Designing a minibinder for ribosomal protein bS6

The target is small ribosomal subunit protein bS6 from Chloroflexota.

Target sequence: MTINPQKRRKTMLTEYEMVTLLHPRLDEEGVEQVSQWLQERIASLGGEVTKVETWGRRKLAYPIQKHLEATYILYDFKLDGSKVAELNRAMGIHEDIVRQLVVRKQDL

Starting binder: QEYEYLEVFGDFDIEDVLNLLAPWANGEELSETIKEYLKASIRDYFGLGSDEEAEEFIEEIVDYFKNNGNDFEEFMKKLSQ

The two are predicted to dock like this:
Amino acid sequence: MTINPQKRRKTMLTEYEMVTLLHPRLDEEGVEQVSQWLQERIASLGGEVTKVETWGRRKLAYPIQKHLEATYILYDFKLDGSKVAELNRAMGIHEDIVRQLVVRKQDL
Amino acid sequence: QEYEYLEVFGDFDIEDVLNLLAPWANGEELSETIKEYLKASIRDYFGLGSDEEAEEFIEEIVDYFKNNGNDFEEFMKKLSQ
Repeated sequence: MTINPQKRRKTMLTEYEMVTLLHPRLDEEGVEQVSQWLQERIASLGGEVTKVETWGRRKLAYPIQKHLEATYILYDFKLDGSKVAELNRAMGIHEDIVRQLVVRKQDL
Repeated sequence: QEYEYLEVFGDFDIEDVLNLLAPWANGEELSETIKEYLKASIRDYFGLGSDEEAEEFIEEIVDYFKNNGNDFEEFMKKLSQ
């Protein structure tokens, strides 16, 4: 046993990517508030957002809940893998997050 | 099957997958991880036999969106004619 693994689990973060589609009712300040909420939530779970990229409001190829548009925001973040389900659940009940997709970064 | 190595969380269905293709057709750059997810999802949904067939189908959708607007239902109608 070369290393005592019990000490490093909380510092081993996995890299993730996330796409969120936000409700079209949000103006720019509302979008920023949701983005800040997400970054704070990830931080509260012990993670860190490393990149935020907005594609802005875009016309949907297929309507969601009768909405023809959504605001797209993409994130790179690090988080303990055991916390991702909790993050995903929190987003799922957020009234302004219409859809979310979290994928683990792969070394492809 | 082909995406079992991908760790994915979320309630994305095929409509959401298609909604990521439209910004890509309009010049946004998707990461390789997200591109792999889209490919796996398209392959699975349409029952395609290979990753190459899925890539070709995605290219058809993207080309259609670039030239005709990003209306997937209209794209599917064209294919059935």

All structures and outcomes here are computed predictions, not laboratory measurements.

What happens when the binder takes Asp16→Glu and Tyr37→Phe together? Asp16 forms a salt bridge with target Arg99, while Tyr37 rests against target Leu101.

Prediction: The pair destabilizes the complex, so the starting design remains the reference, the best so far and the base for the next candidate. Both new residues keep the old contacts, leaving the result unexplained.

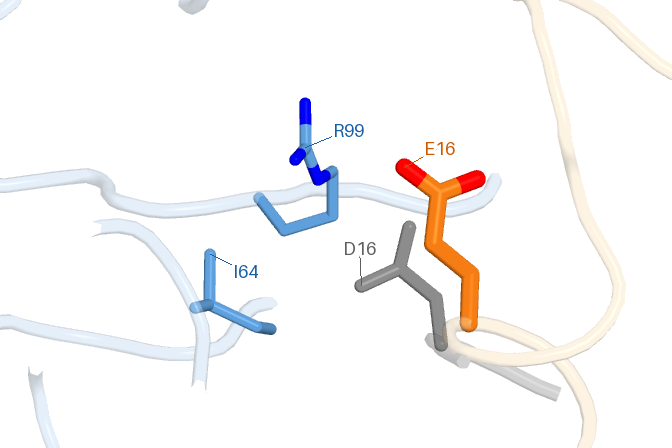
Asp16→Glu, with the old side chain gray, the new one orange, and target Ile64 and Arg99 blue. In every panel, a dashed line is a polar contact in that particular model; a bond that most other predictions lack is treated as absent in the text.

What does Phe9→Tyr do in the binder's strand? Phe9 touches target Val84, Asn88 and Val102, pairing backbones with the last.

Prediction: This change stabilizes the complex and enters the reference. Tyr9 keeps those contacts and also reaches target Ala85, while binder Glu7 gains a hydrogen bond to target Tyr16. The slightly longer side chain may fill the site better.

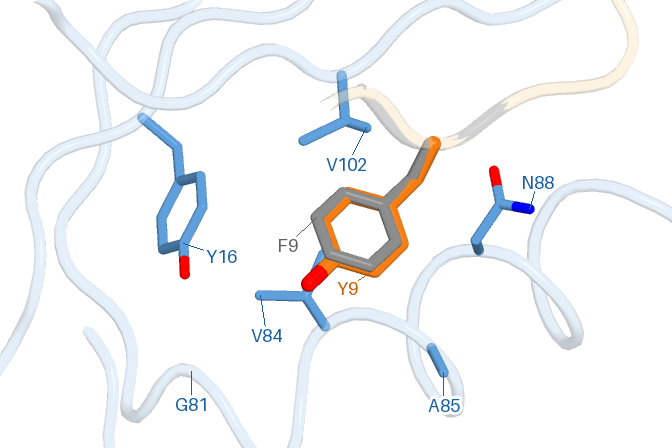
Phe9→Tyr among target Val84, Ala85, Asn88 and Val102.

How does Asn19→Asp fare in the binder's first helix? Asn19 lies against target Leu60 and hydrogen-bonds to the backbone of target Ala61 and Tyr62.

Prediction: The complex is destabilized. Asp19 retains these contacts, so they offer no explanation, though holding a charge against this loop may be costly.

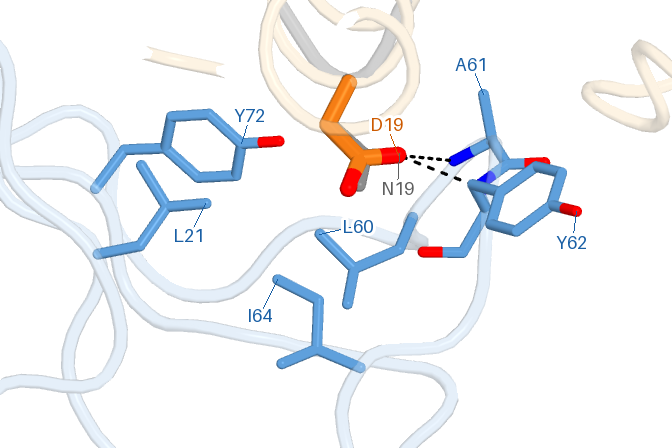
Asn19→Asp beside target Leu60, Ala61 and Tyr62.

What about Leu30→Ser with Ile34→Pro? Leu30, in a binder loop, leans on target Trp55, and Ile34, in the second helix, grazes target Glu17, Val19 and Val103.

Prediction: This candidate greatly destabilizes the complex, and the binder cannot be placed reliably. Proline may disrupt the helix and serine may give up a hydrophobic contact, but their effects cannot be separated.

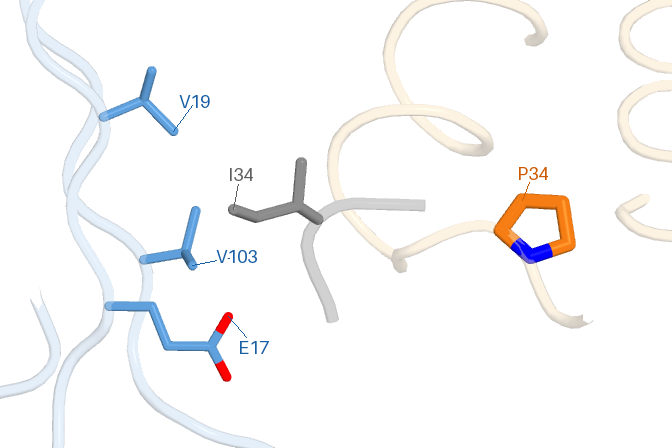
Ile34→Pro, overlaid on the reference pose, near target Glu17, Val19 and Val103.

What follows from the charge reversal Glu28→Lys? This binder loop residue hydrogen-bonds to target Trp55 and forms a salt bridge with target Arg58, but also sits near the target's negative Glu53.

Prediction: Stability is about unchanged, and the reference stands. Lys28 still lies against Trp55 and Arg58. With both charges nearby on the target, the swap may simply trade one repulsion for another.

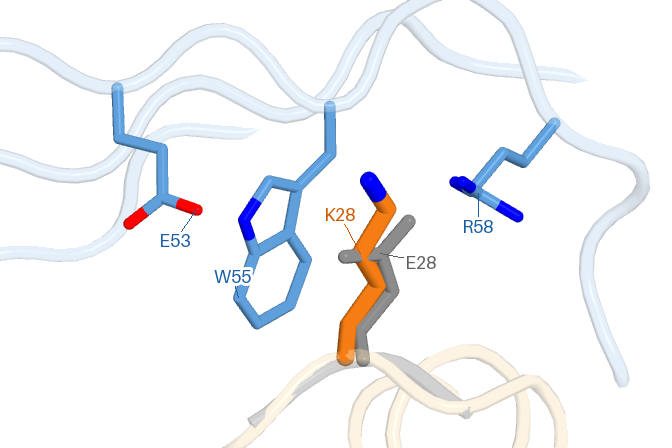
Glu28→Lys with target Glu53, Trp55 and Arg58.

How does the binder's strand respond to Glu7→Met? Glu7 hydrogen-bonds to target Tyr16 and holds target Arg104 through backbone pairing and a salt bridge.

Prediction: Methionine destabilizes the complex. It only skims target Val102 and Val103, and neighboring binder residues lose their packing there. The glutamate's polar contacts probably help keep the strand aligned.

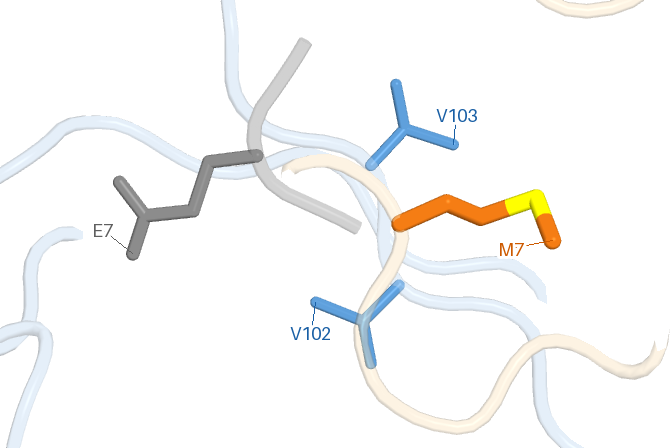
Glu7→Met near target Val102 and Val103, with the old binder overlaid on the new pose.

What comes of Leu30→Lys, at the binder loop position resting on target Trp55?

Prediction: The change destabilizes the complex. Lys30 hardly reaches Trp55, and binder Glu28 loses its hydrogen bond to that residue. A branched hydrophobic side chain seems to suit the indole ring better than a flexible, charged one.

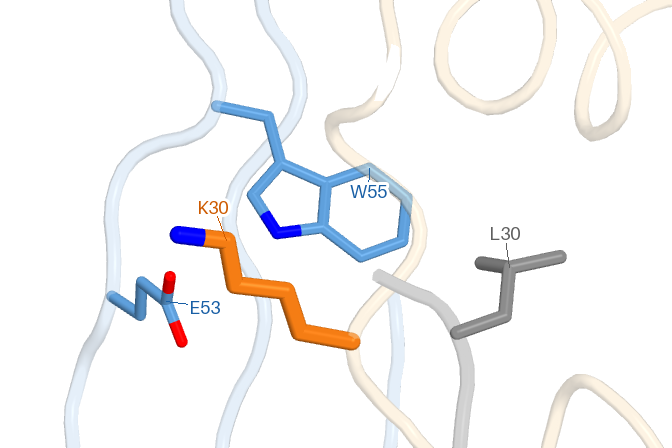
Leu30→Lys beside target Glu53 and Trp55.

What if Leu6→Ile accompanies Tyr9→Arg? Leu6, just before the binder's strand, touches target Gln106, while Tyr9 sits among target Val84, Ala85, Asn88 and Val102.

Prediction: Together they strongly destabilize the complex. Arg9 instead bonds to the backbone of target Gly92 and Ile97, Ile6 leaves Gln106, and binder Glu7 loses target Arg104. The strand appears displaced, perhaps because arginine suits the largely nonpolar site poorly.

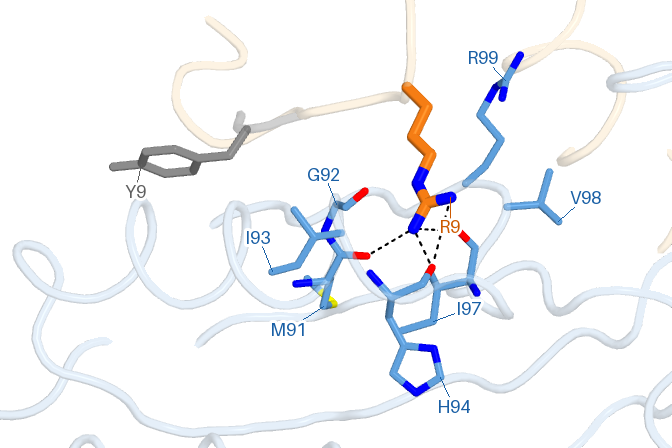
Tyr9→Arg near target Gly92 and Ile97, with the old binder overlaid on the new pose.

What is the effect of Tyr37→Gly, which removes a ring in the binder's second helix that contacts target Leu101?

Prediction: Losing the ring destabilizes the complex. Gly37 makes only glancing contact with target Val103. Lost packing and glycine's weak tendency to form helices could both contribute.

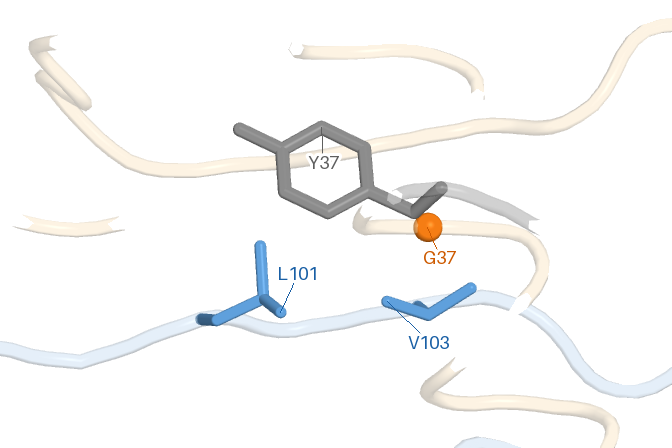
Tyr37→Gly opposite target Leu101 and Val103.

How do Leu6→Ile and Glu28→Gln work together? Binder Leu6 meets target Gln106, and Glu28 engages target Trp55 and Arg58.

Prediction: The complex is about as stable as before, and neither change is kept. Gln28 hydrogen-bonds to target Glu53 and Arg58, possibly making up for the lost salt bridge, while Ile6 only brushes Gln106. This tolerance points toward Arg9 as the likelier problem in the earlier pair.

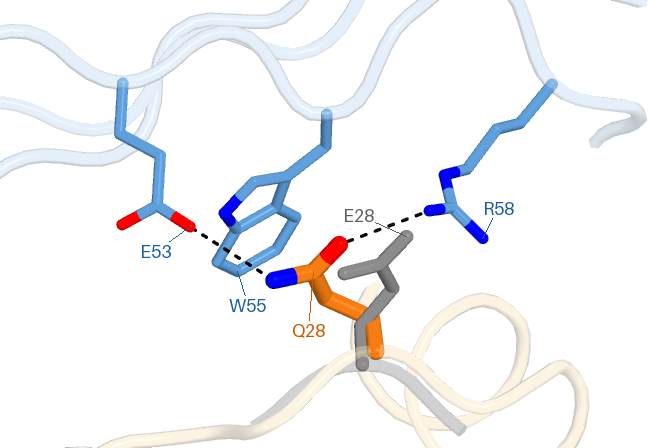
Glu28→Gln with target Glu53, Trp55 and Arg58.

What does Asp11→Asn do in the loop after the binder's strand, where Asp11 has no lasting target contact?

Prediction: It stabilizes the complex and is carried forward. Asn11 lies against target Arg99 and hydrogen-bonds to target Val98 and Gln100, including backbone pairing with Gln100. Unlike aspartate's side chain, an amide can donate hydrogen bonds to backbone carbonyls, which probably helps the loop settle.

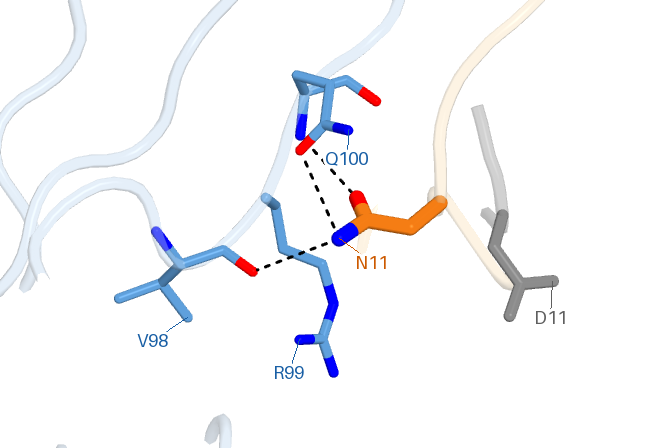
Asp11→Asn along target Val98, Arg99 and Gln100.

What happens with Leu18→Tyr and Lys78→Tyr? Leu18, in the binder's first helix, just reaches target Ala61, and Lys78, in the fourth, has no regular target partner.

Prediction: The pair stabilizes the complex, and both join the reference. Tyr18 settles against target Tyr62, while Tyr78 still lacks a partner. Aromatic packing is a plausible cause, although neither change is tested alone.

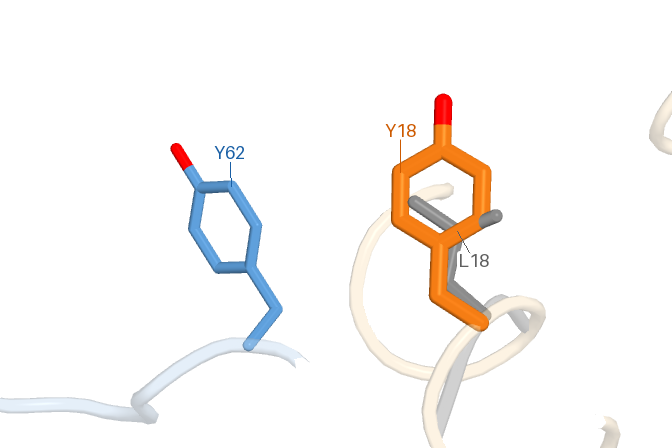
Leu18→Tyr beside target Tyr62.

How does Asp16→Asn play out, given that this residue in the binder's first helix forms a salt bridge with target Arg99?

Prediction: The neutral amide destabilizes the complex. Asn16 has little contact with Arg99. Since the side chains are similar in size, charge is probably what matters.

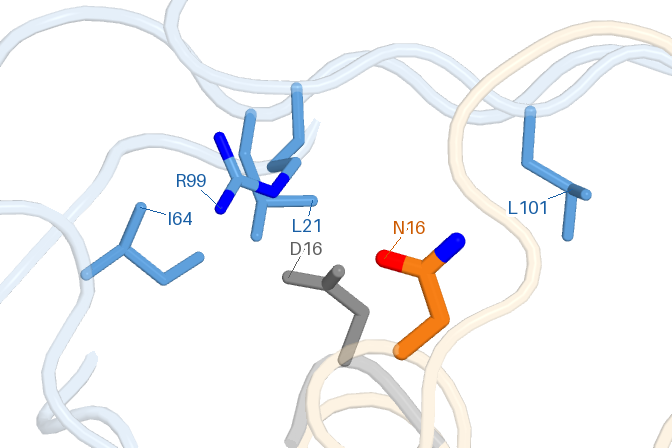
Asp16→Asn near target Leu21, Ile64, Arg99 and Leu101.

What about Glu73→Phe in the binder's fourth helix, where the glutamate only grazes target Tyr62?

Prediction: Stability stays roughly level, so Glu73 remains. Phe73 does nestle against Tyr62, but the added contact brings no evident benefit.

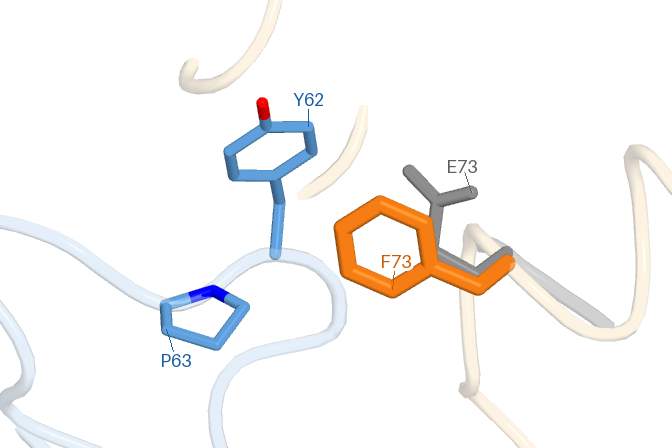
Glu73→Phe beside target Tyr62 and Pro63.

What results from Phe12→Trp with Tyr37→Ser? Binder loop residue Phe12 contacts target Val19, Arg99, Gln100 and Leu101, and Tyr37 now covers target Leu101 and Val103.

Prediction: The complex is severely destabilized. Trp12 shifts to Leu101 and Val103, and Ser37 scarcely meets Val103. The larger ring may fit poorly while serine leaves hydrophobic surface uncovered, but the blame cannot be divided.

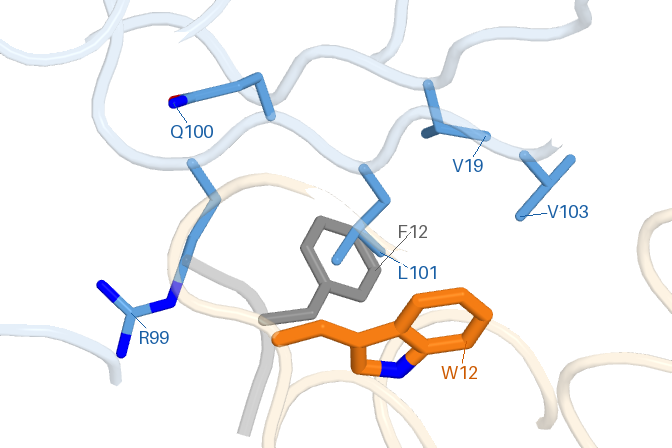
Phe12→Trp among target Val19, Arg99, Gln100, Leu101 and Val103.

What do Pro23→Leu and Phe72→Pro do? Pro23, in the binder's first helix, touches target Trp55, Arg58 and Tyr72. Binder Phe72, in the fourth, contacts target Tyr62 and shares a backbone hydrogen bond with target Ala61.

Prediction: This candidate stabilizes the complex and becomes the reference. Leu23 keeps the same partners, and Pro72 now meets target Pro63. Leucine may favor the helix, or proline may fit the target loop better, so either could be responsible.

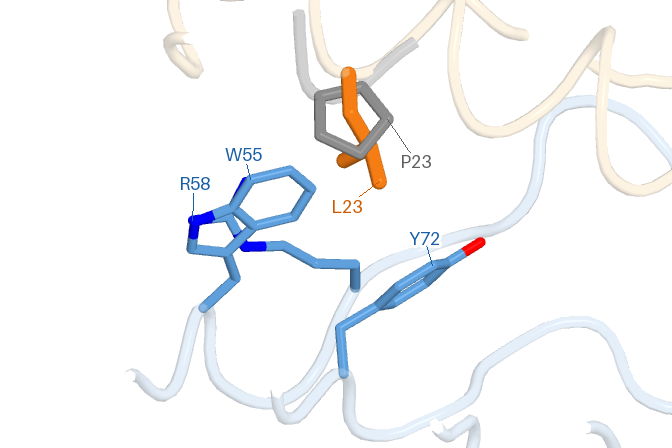
Pro23→Leu against target Trp55, Arg58 and Tyr72.

How does the binder's first helix take Glu15→Gly? Glu15 touches target Tyr62 and forms a salt bridge with target Arg99.

Prediction: There is little effect on stability, and the reference keeps Glu15. Gly15 only skims target Tyr62 and Ile64, but binder Asp13 picks up a salt bridge to Arg99, which may compensate.

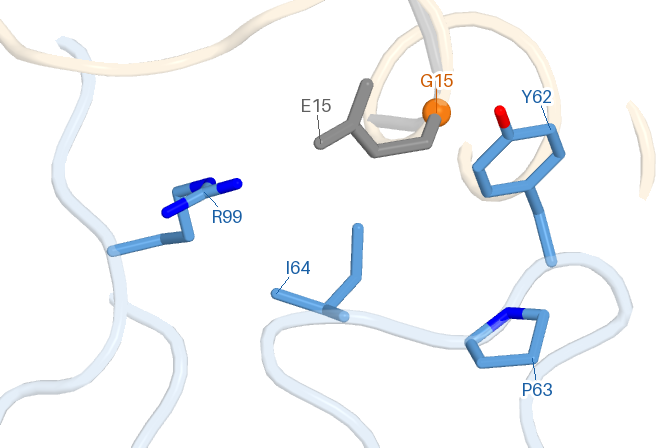
Glu15→Gly near target Tyr62, Ile64 and Arg99.

What happens when Asp16→Glu is paired with Tyr18→Phe? Binder Asp16 pairs its charge with target Arg99, and Tyr18 rests on target Tyr62.

Prediction: These changes destabilize the complex. Both interactions persist and Glu16 also touches target Ile64, but binder Asn11 loses a backbone hydrogen bond to Arg99. Both candidates carrying Glu16 lose ground, suggesting that its length is unhelpful, though it is never tested alone.

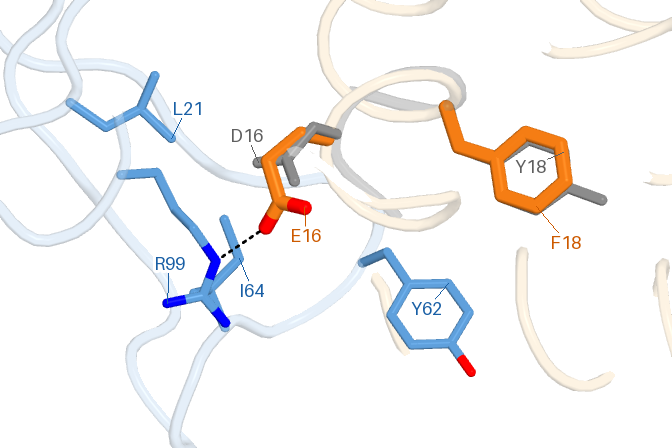
Asp16→Glu and Tyr18→Phe with target Tyr62, Ile64 and Arg99.

The best design carries Phe9→Tyr, Asp11→Asn, Leu18→Tyr, Pro23→Leu, Phe72→Pro and Lys78→Tyr. Together these changes are predicted to stabilize the complex greatly relative to the start, with a confidently modelled interface.

Final binder: QEYEYLEVYGNFDIEDVYNLLALWANGEELSETIKEYLKASIRDYFGLGSDEEAEEFIEEIVDYFKNNGNDPEEFMKYLSQ

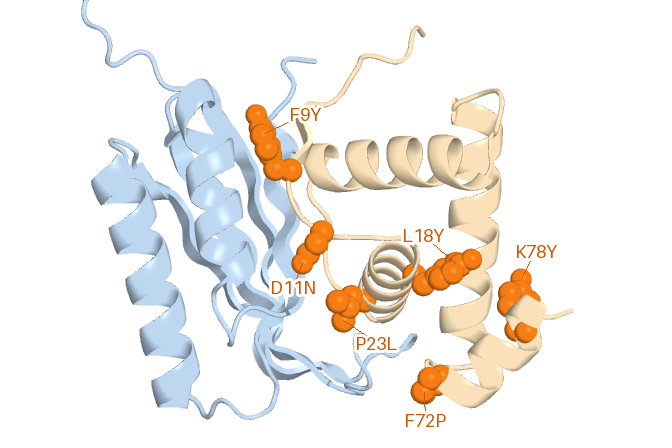
The final complex, with the target pale blue, the binder pale orange and the changed side chains as orange spheres.

The predictions favor a binder whose strand and following loop pair with the target's strand from Gln100 to Arg104, using glutamate at binder position 7, tyrosine at 9 and asparagine at 11. They also favor covering target Leu101 with binder Phe12 and Tyr37, and target Trp55 with Leu30 and possibly Leu23. Target Arg99 is best met by a short, negative side chain at binder position 16. The target loop around Tyr62 suits neutral Asn19, probably helped by Tyr18 and Pro72.

Binder positions 15, 28 and 73 appear more forgiving. The predictions argue against removing the charge at 7 or 16, placing aspartate at 19 or lysine at 30, and stripping the ring from 37. Arginine at 9, tryptophan at 12 and proline at 34 also look risky, although that evidence comes only from paired changes.